Student: The target is an HPF/RaiA family ribosome-associated protein from Flavobacteriaceae, and the binder is a nanobody, numbered sequentially along its chain.

Target: MNVRIEYIQMPVSESMNTKVRRKLDKLVKKFDSIVKAEVTFKQDNDPAGQGKSCAIEVHAPGARLYVRSYSDNFEKSLNESTRDLKRKLRKRKTAMQRHRGVTP

Starting design: QLQLVESGGGLVQPGGSLRLSCEASGFTFSEERMYWYRQAPGKQRELVAFINNTGSTKYADSVKGRFTISRDNAKNTVYLQMNSLRPEDTAIYYCAKANEYGFRPTLYWGKGTPVTVSS

Backbone model:
């Protein structure tokens, strides 16, 4: 799986890169149709201090899935986006099994 | 046609409860972070509570344990349950939404709903 990690107007974090790759590796083991993932970390000037975001876009045959979460901590935002992405991947897999037959 | 319409404010005695509602329209509510702010007379507007699109919350220290923010994405509504109200909670309460234009979010404000806690 091709993984791209971007940090918008902020320094790269290798510890965060490691966490991203670990979480995406677990997703690929369950959803082997994923060919590419793009992860973007961004901080905006949110007046509530909740501007630390993690966006994840995954590319699979015939689909692009996108999630984004905001919090006061980048690791929390990564965890929330991964959880939301996993839910969307499960929903897609179930729908494909109903409409296109069973996939292994 | 973005709109935020707050309701549920009123007069209440100390120790009482109120539930504020904010109905949203003109955007994809389920994908947006939402806020409650308040402004007491002569004071700056201050954050009360925040709720993420995924349901995670954060509160000002002054309201922790007493106030609960929640959302119902089916009704495009965010709520603020206010318990154990005190005279210092007297303010106009505003619902707000972040508007993102690139990397510089601004807040869109509702009209406000007044809350008075009489001592």
């Amino acid at each position: 799986m091709n993984v791209r990690i971007e940090y918008i107007q902020m320094p790269v974090s290798e510890s965060m890169n490691t966490k991203v790759r670990r979480k995406l590796d677990k997703l690929v083991k369950k959803f082997d149709s994923i060919v590419k993932a793009e992860v973007t970390f961004k901080q905006d000037n949110d007046p509530a201090g909740q501007g630390k975001s993690c966006a994840i876009e995954v590319h699979a045959p015939g689909a692009r899935l996108y999630v984004r979460s905001y919090s006061d901590n980048f690791e929390k935002s990564l965890n929330e986006s991964t959880r939301d992405l996993k839910r969307k991947l499960r929903k897609r897999k179930t729908a494909m099994q109903r409409h296109r037959g069973v996939t292994p | 046609q973005l709109q935020l319409v707050e309701s549920g404010g009123g007069l209440v005695q100390p120790g009482g409860s109120l539930r504020l509602s904010c109905e949203a329209s003109g955007f994809t509510f389920s994908e947006e972070r939402m806020y409650w702010y308040r402004q007491a007379p002569g004071k700056q507007r201050e954050l009360v509570a925040f709720i993420n699109n995924t349901g995670s919350t954060k509160y000002a220290d002054s309201v922790k344990g007493r106030f609960t923010i929640s959302r119902d994405n089916a009704k495009n509504t965010v709520y603020l349950q206010m318990n154990s109200l005190r005279p210092e909670d007297t303010a106009i309460y505003y619902c707000a939404k972040a508007n993102e234009y690139g990397f510089r979010p601004t807040l869109y404000w509702g009209k406000g709903t007044p809350v008075t806690v009489s001592s």

How does this design sit on the target?

Tutor: It has no reliable placement, so its contacts cannot be assigned. All the structures and outcomes we discuss are computed predictions, and none is an experimental measurement. Each variant is built on the best design so far, the incumbent, and compared with it.

Student: Is K58N, in CDR2, predicted to enhance affinity, reduce it or leave it alone?

Tutor: It is predicted to reduce it, so the starting design stays. The substitution shortens the side chain and removes a positive charge, but neither design is placed securely enough for contacts to explain the loss.

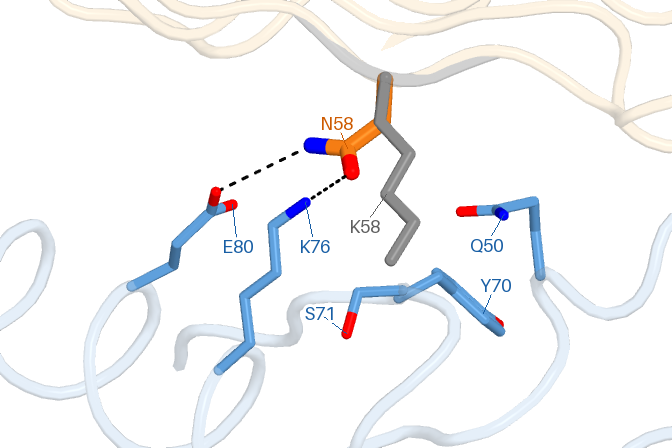
K58N near target Tyr70, Lys76 and Glu80, with the old binder laid onto the new pose; the old side chain is gray, the new one orange and target residues blue. Dashes in these pictures mark polar contacts in a single prediction; the discussion ignores those that don't recur across predictions.

Student: Is binding diminished by S56R, also in CDR2?

Tutor: No, predicted binding is about the same, and the substitution is not kept. A small hydroxyl side chain becomes long and positive, but the binder's position remains uncertain, so neither has an identifiable partner.

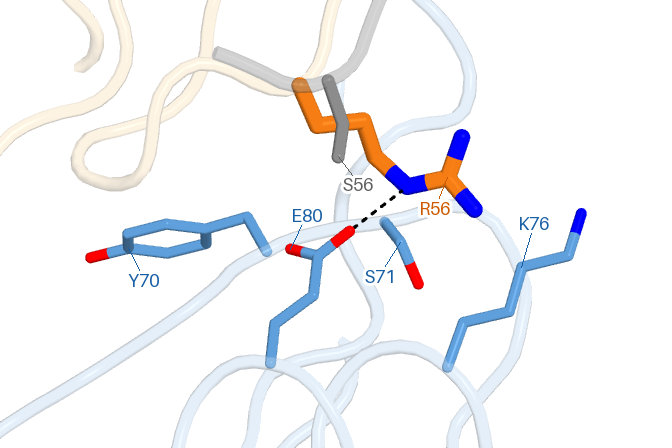
S56R with target Tyr70, Ser71, Lys76 and Glu80.

Student: Which binds more tightly, F50Y/K58T or the incumbent?

Tutor: The incumbent is expected to, and it stays. This CDR2 pair adds a hydroxyl to the ring at position 50 and removes the charge at 58. There is no dependable pose to interpret, and the two effects cannot be separated.

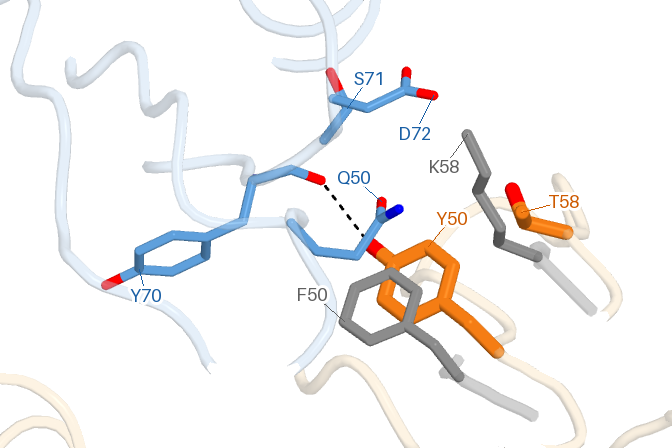
F50Y/K58T with target Gln50, Tyr70, Ser71 and Asp72.

Student: Is F103P, in CDR3, neutral for binding?

Tutor: No, it is predicted to be detrimental and is dropped. Proline removes the aromatic ring and restricts the loop's backbone, but with both designs unsettled on the target, the cause remains open.

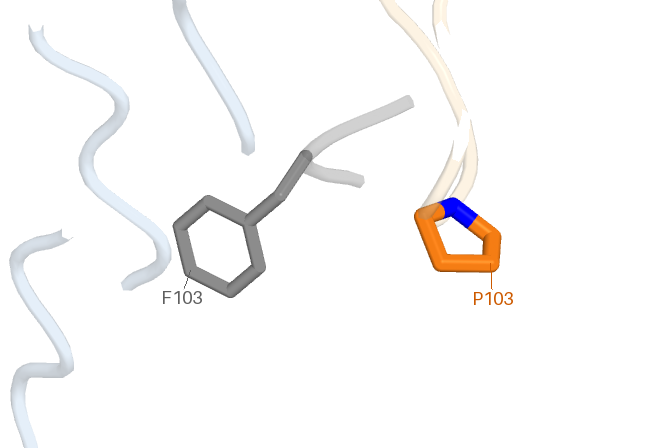
F103P, with the old binder laid onto the new pose and no target residue close enough to draw.

Student: How would you classify Y35M/N52Y?

Tutor: As affinity-reducing in the prediction, so neither substitution is kept. CDR1 loses an aromatic ring and its hydroxyl, while CDR2 gains bulk. No trustworthy contacts are available to show which matters.

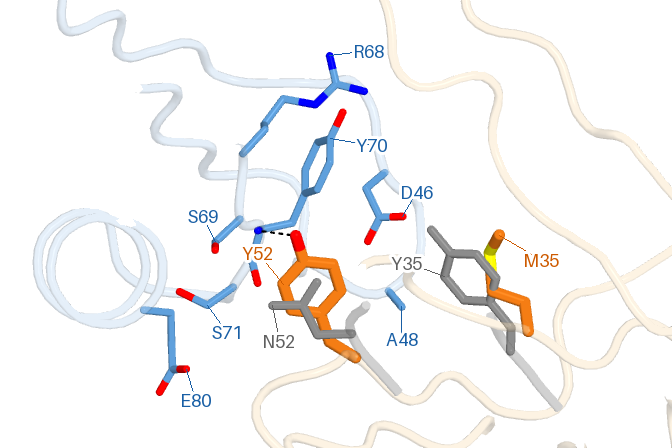
Y35M/N52Y with target Asp46, Ala48, Tyr70 and Glu80.

Student: Does P105L, in CDR3, diminish binding?

Tutor: No, predicted binding is enhanced, and this variant becomes the incumbent. Where Pro105 had no assignable contacts, the binder now takes a defined pose. Its Leu105 rests against target Asp44, Asp46 and Pro47, and its backbone hydrogen-bonds to target Asn45. Leucine offers a larger nonpolar surface and frees the backbone from proline's ring, and either may help it fit this target loop.

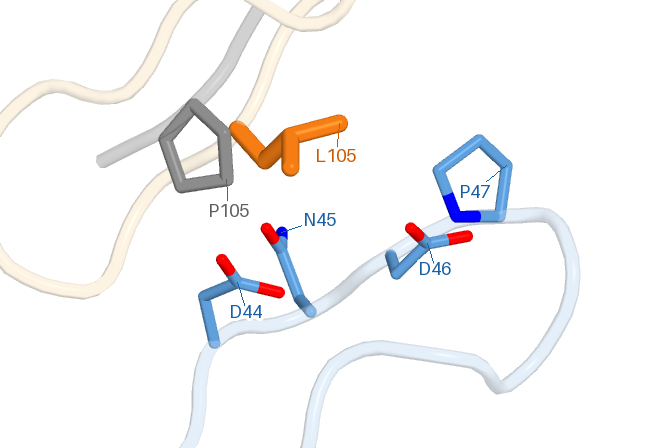
P105L with target Asp44, Asn45, Asp46 and Pro47.

Student: Compare R33K, in CDR1, with the incumbent. Which holds the target more tightly?

Tutor: The incumbent, by a large predicted margin. Binder Arg33 forms salt bridges with target Asp44 and Asp46, hydrogen-bonds to the backbone of target Gln50 and lies against target Tyr70. With lysine, the pose becomes unreliable. Positive charge alone seems insufficient: arginine's flat guanidinium group can donate hydrogen bonds in several directions while resting on a ring. Arg33 stays.

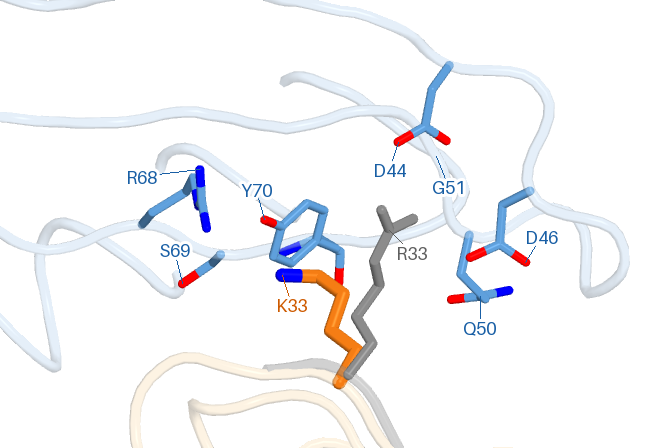
R33K laid onto the earlier design's pose, with target Asp44, Asp46, Gln50 and Tyr70.

Student: Is Y35W, in the same loop, a neutral change?

Tutor: No, it is computed to be strongly detrimental and is discarded. Binder Tyr35 hydrogen-bonds to target Asp46 and packs against both that residue and target Ala48. The tryptophan variant has no convincing placement, perhaps because its larger ring system lacks the hydroxyl that suits the carboxylate.

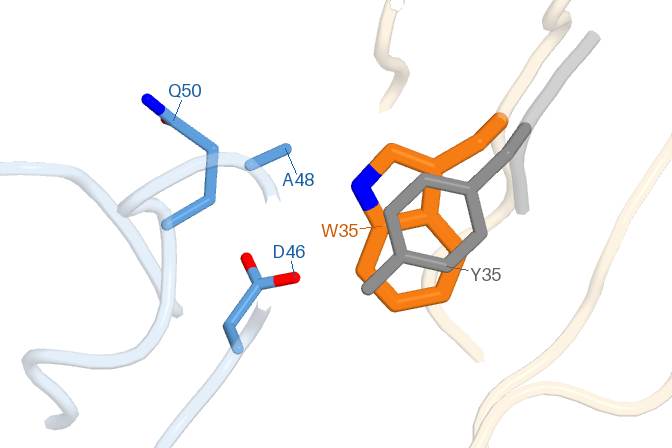
Y35W with target Asp46, Ala48 and Gln50.

Student: With Leu105 present, does S56R count as enhancing, reducing or neutral?

Tutor: It enhances predicted affinity and is carried forward. Binder Ser56 hydrogen-bonds to Glu80 on a target helix. Arg56 makes a salt bridge there instead and lies against target Ser71 and Lys76. These gains apparently outweigh the nearby positive charge of Lys76. The same substitution is neutral in the starting design, which suggests that it pays only once the binder is seated.

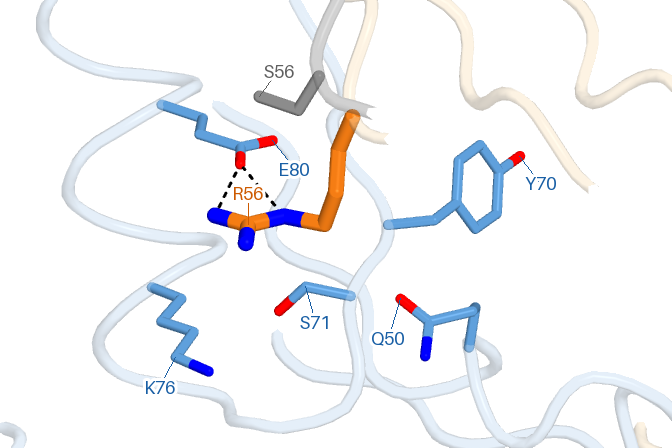
S56R with target Ser71, Lys76 and Glu80.

Student: Is binding diminished in the F50S variant?

Tutor: Yes, predicted binding falls sharply, and the incumbent stands. Binder Phe50 leans on Ala48 and Gln50 of the target loop, whereas the serine variant has no secure pose. A small polar side chain probably cannot supply the nonpolar contact useful here.

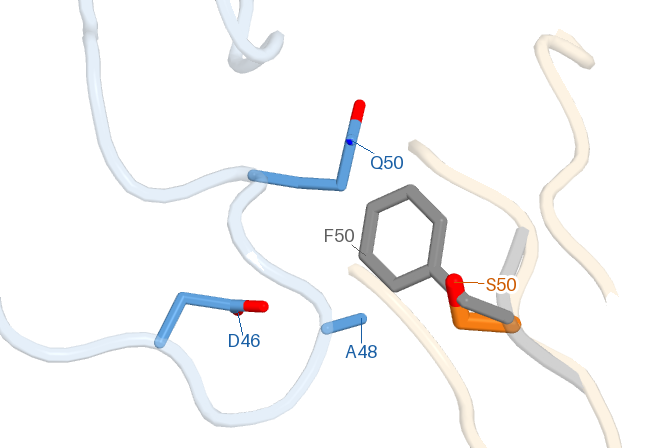
F50S laid onto the earlier design's pose, with target Asp46, Ala48 and Gln50.

Student: Which is the tighter binder, F103N or the incumbent?

Tutor: Neither; their predicted binding looks equivalent, so the incumbent stays. Binder Phe103 packs against target Ile8 and Gln9, while Asn103 hydrogen-bonds to that glutamine. Elsewhere, binder Glu100 gains a hydrogen bond to target Tyr70, and binder Leu105 loses its packing against target Asp46. The gains and losses may cancel.

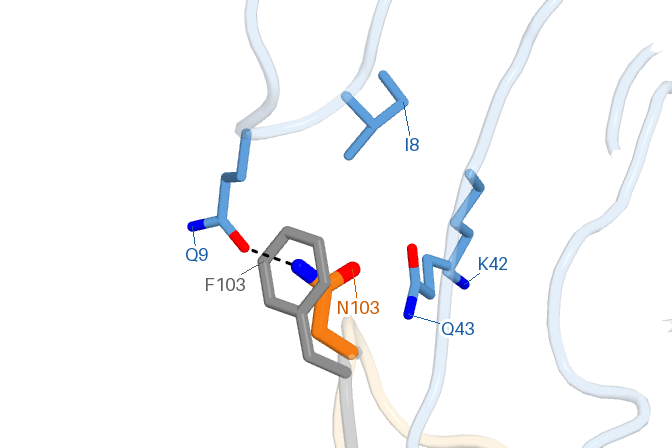
F103N with target Ile8, Gln9, Lys42 and Gln43.

Student: Is F103D neutral as far as binding goes?

Tutor: Yes, it is predicted to be neutral, and it is not adopted. Binder Asp103 only grazes target Gln9, giving up the ring's packing against target Ile8 and Gln9. That packing therefore seems to contribute little.

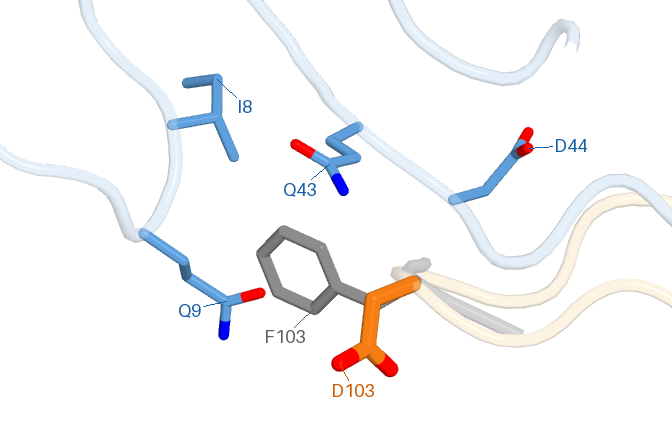
F103D with target Ile8, Gln9, Gln43 and Asp44.

Student: Back in CDR2, how would you classify N52H?

Tutor: As strongly affinity-reducing in the prediction, so it is dropped. Binder Asn52 hydrogen-bonds to the backbone of target Tyr70 and to target Glu80. With histidine the binder can no longer be placed reliably, possibly because the ring is too bulky this close to the target strand.

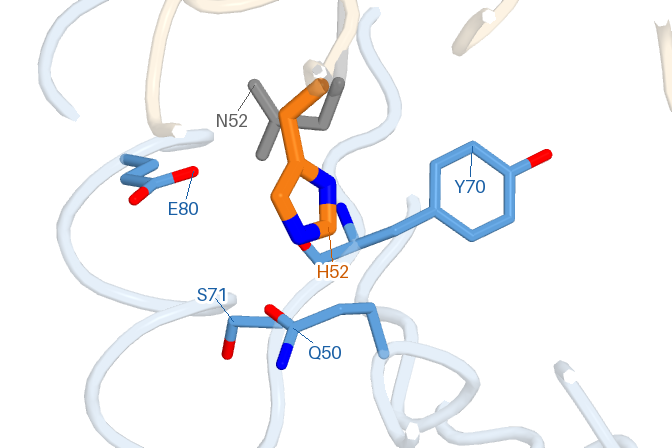
N52H laid onto the earlier design's pose, with target Tyr70, Ser71 and Glu80.

Student: Does Y35I weaken binding?

Tutor: Yes, modelled binding is greatly diminished, and Tyr35 stays. In this incumbent it hydrogen-bonds to target Asp46 and sits against target Asp46 and Pro47. Isoleucine leaves the pose uncertain. Since both a larger and a smaller hydrophobic replacement fare badly, tyrosine's reach and hydroxyl probably matter.

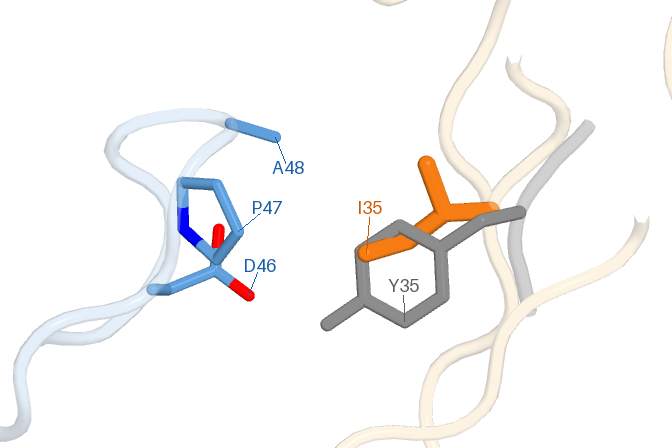
Y35I with target Asp46, Pro47 and Ala48.

Student: Between F50P/F103G and the incumbent, which binds more tightly?

Tutor: The variant is predicted to, and both substitutions are carried forward. Binder Pro50 keeps the contact with target Ala48 but loses that with target Gln50. Binder Gly103 gives up target Ile8 and Gln9 and just brushes the target from Lys42 to Asn45.

Other contacts shift too. Binder Asn53 now packs against target Tyr70, and binder Glu100 against target Asp44. Binder Tyr35 loses its packing against target Asp46, binder Asn52 its hydrogen bond to target Glu80, and binder Glu100 its salt bridge with target Arg68. Proline may preserve a nonpolar contact that serine cannot, and glycine may let CDR3 relax, but neither substitution appears alone, so neither can take the credit.

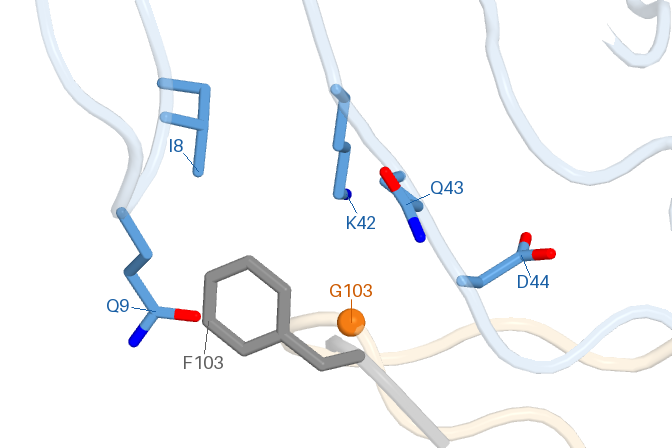
F103G with target Ile8, Gln9, Lys42, Gln43 and Asp44.

Student: Is N52S a neutral substitution?

Tutor: No, it is predicted to be beneficial, and the variant becomes the incumbent. Binder Asn52 hydrogen-bonds to the backbone of target Tyr70, whereas Ser52 hardly reaches that residue. The contacts do not explain the gain, though a smaller side chain might fit more easily.

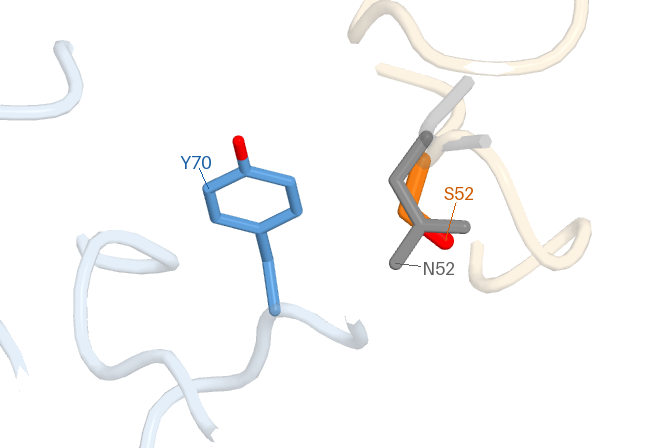
N52S with target Tyr70.

Student: Is the neighboring N53H enhancing, reducing or neutral?

Tutor: It greatly reduces predicted affinity and is not kept. Binder Asn53 hydrogen-bonds to the backbone of target Arg68 and rests against target Tyr70. The histidine variant has no dependable pose. A strand's backbone offers little flexibility, so the ring may be unable to reproduce the amide's geometry.

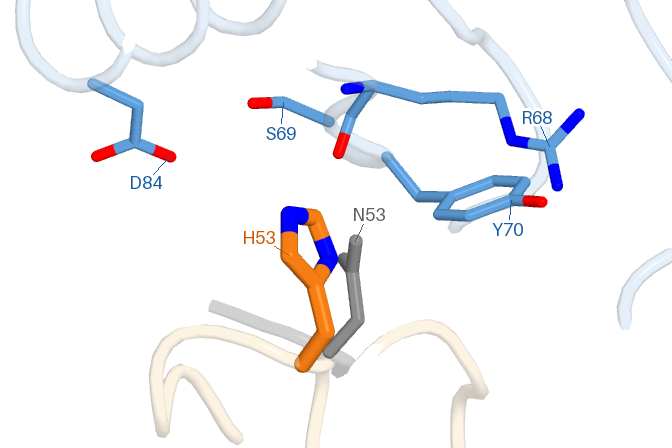
N53H laid onto the earlier design's pose, with target Arg68, Ser69, Tyr70 and Asp84.

Student: Is binding diminished with S52P?

Tutor: Yes, predicted binding is much weaker, so Ser52 stays. Either residue only skims target Tyr70, but packing is lost elsewhere: binder Tyr35 with target Pro47, binder Asn53 with target Tyr70, and binder Arg56 with target Ser71. Proline may distort CDR2 and shift how the binder sits.

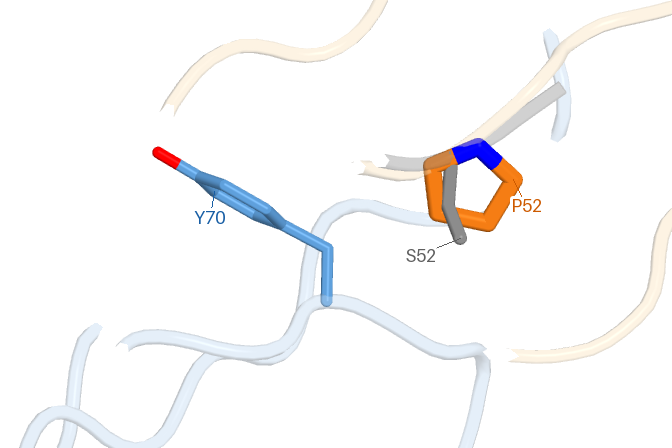
S52P with target Tyr70.

Student: Which design is best overall?

Tutor: The one carrying F50P/N52S/S56R/F103G/P105L. Its predicted binding is far better than the starting design's, and its interface is modelled with confidence.

Final design: QLQLVESGGGLVQPGGSLRLSCEASGFTFSEERMYWYRQAPGKQRELVAPISNTGRTKYADSVKGRFTISRDNAKNTVYLQMNSLRPEDTAIYYCAKANEYGGRLTLYWGKGTPVTVSS

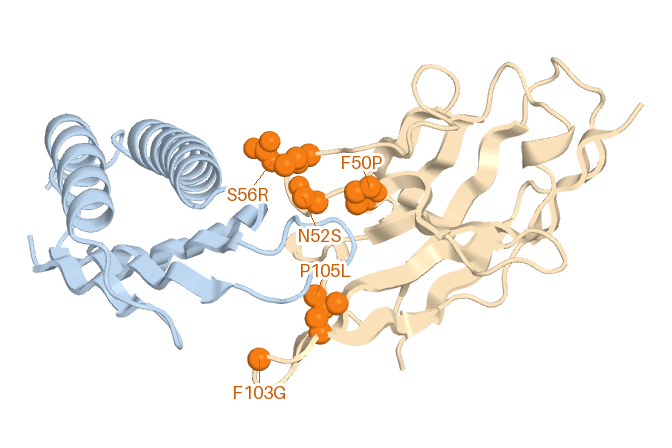
The whole final complex, with the target pale blue, the binder pale orange and side chains that differ from the start as orange spheres.

Student: What does this target want from a binder?

Tutor: The predictions favor a grip on two regions. At the target's acidic loop, they favor binder Arg33 for salt bridges to target Asp44 and Asp46, binder Tyr35 for a hydrogen bond to the latter, and binder Leu105 for packing against both. Target Ala48 suits nonpolar neighbors, here the binder's Pro50 and framework Leu47. Nearby, binder Glu100 pairs with target Lys42.

At the target's strand and helix, they favor a compact amide, binder Asn53, against target Tyr70 and the backbone of target Arg68. Target Glu80 takes a salt bridge from binder Arg56 and a hydrogen bond from binder Thr54. Binder positions 47, 54 and 100 are never varied, so their roles rest on modelled contacts alone. Position 52 does best with a small serine, and 103 needs no aromatic ring.

On the binder, the predictions argue against lysine at 33, replacing the tyrosine at 35, serine at 50, bulky rings or proline at 52, and histidine at 53. At these positions, shape and hydrogen-bond geometry appear to matter as much as charge or hydrophobicity.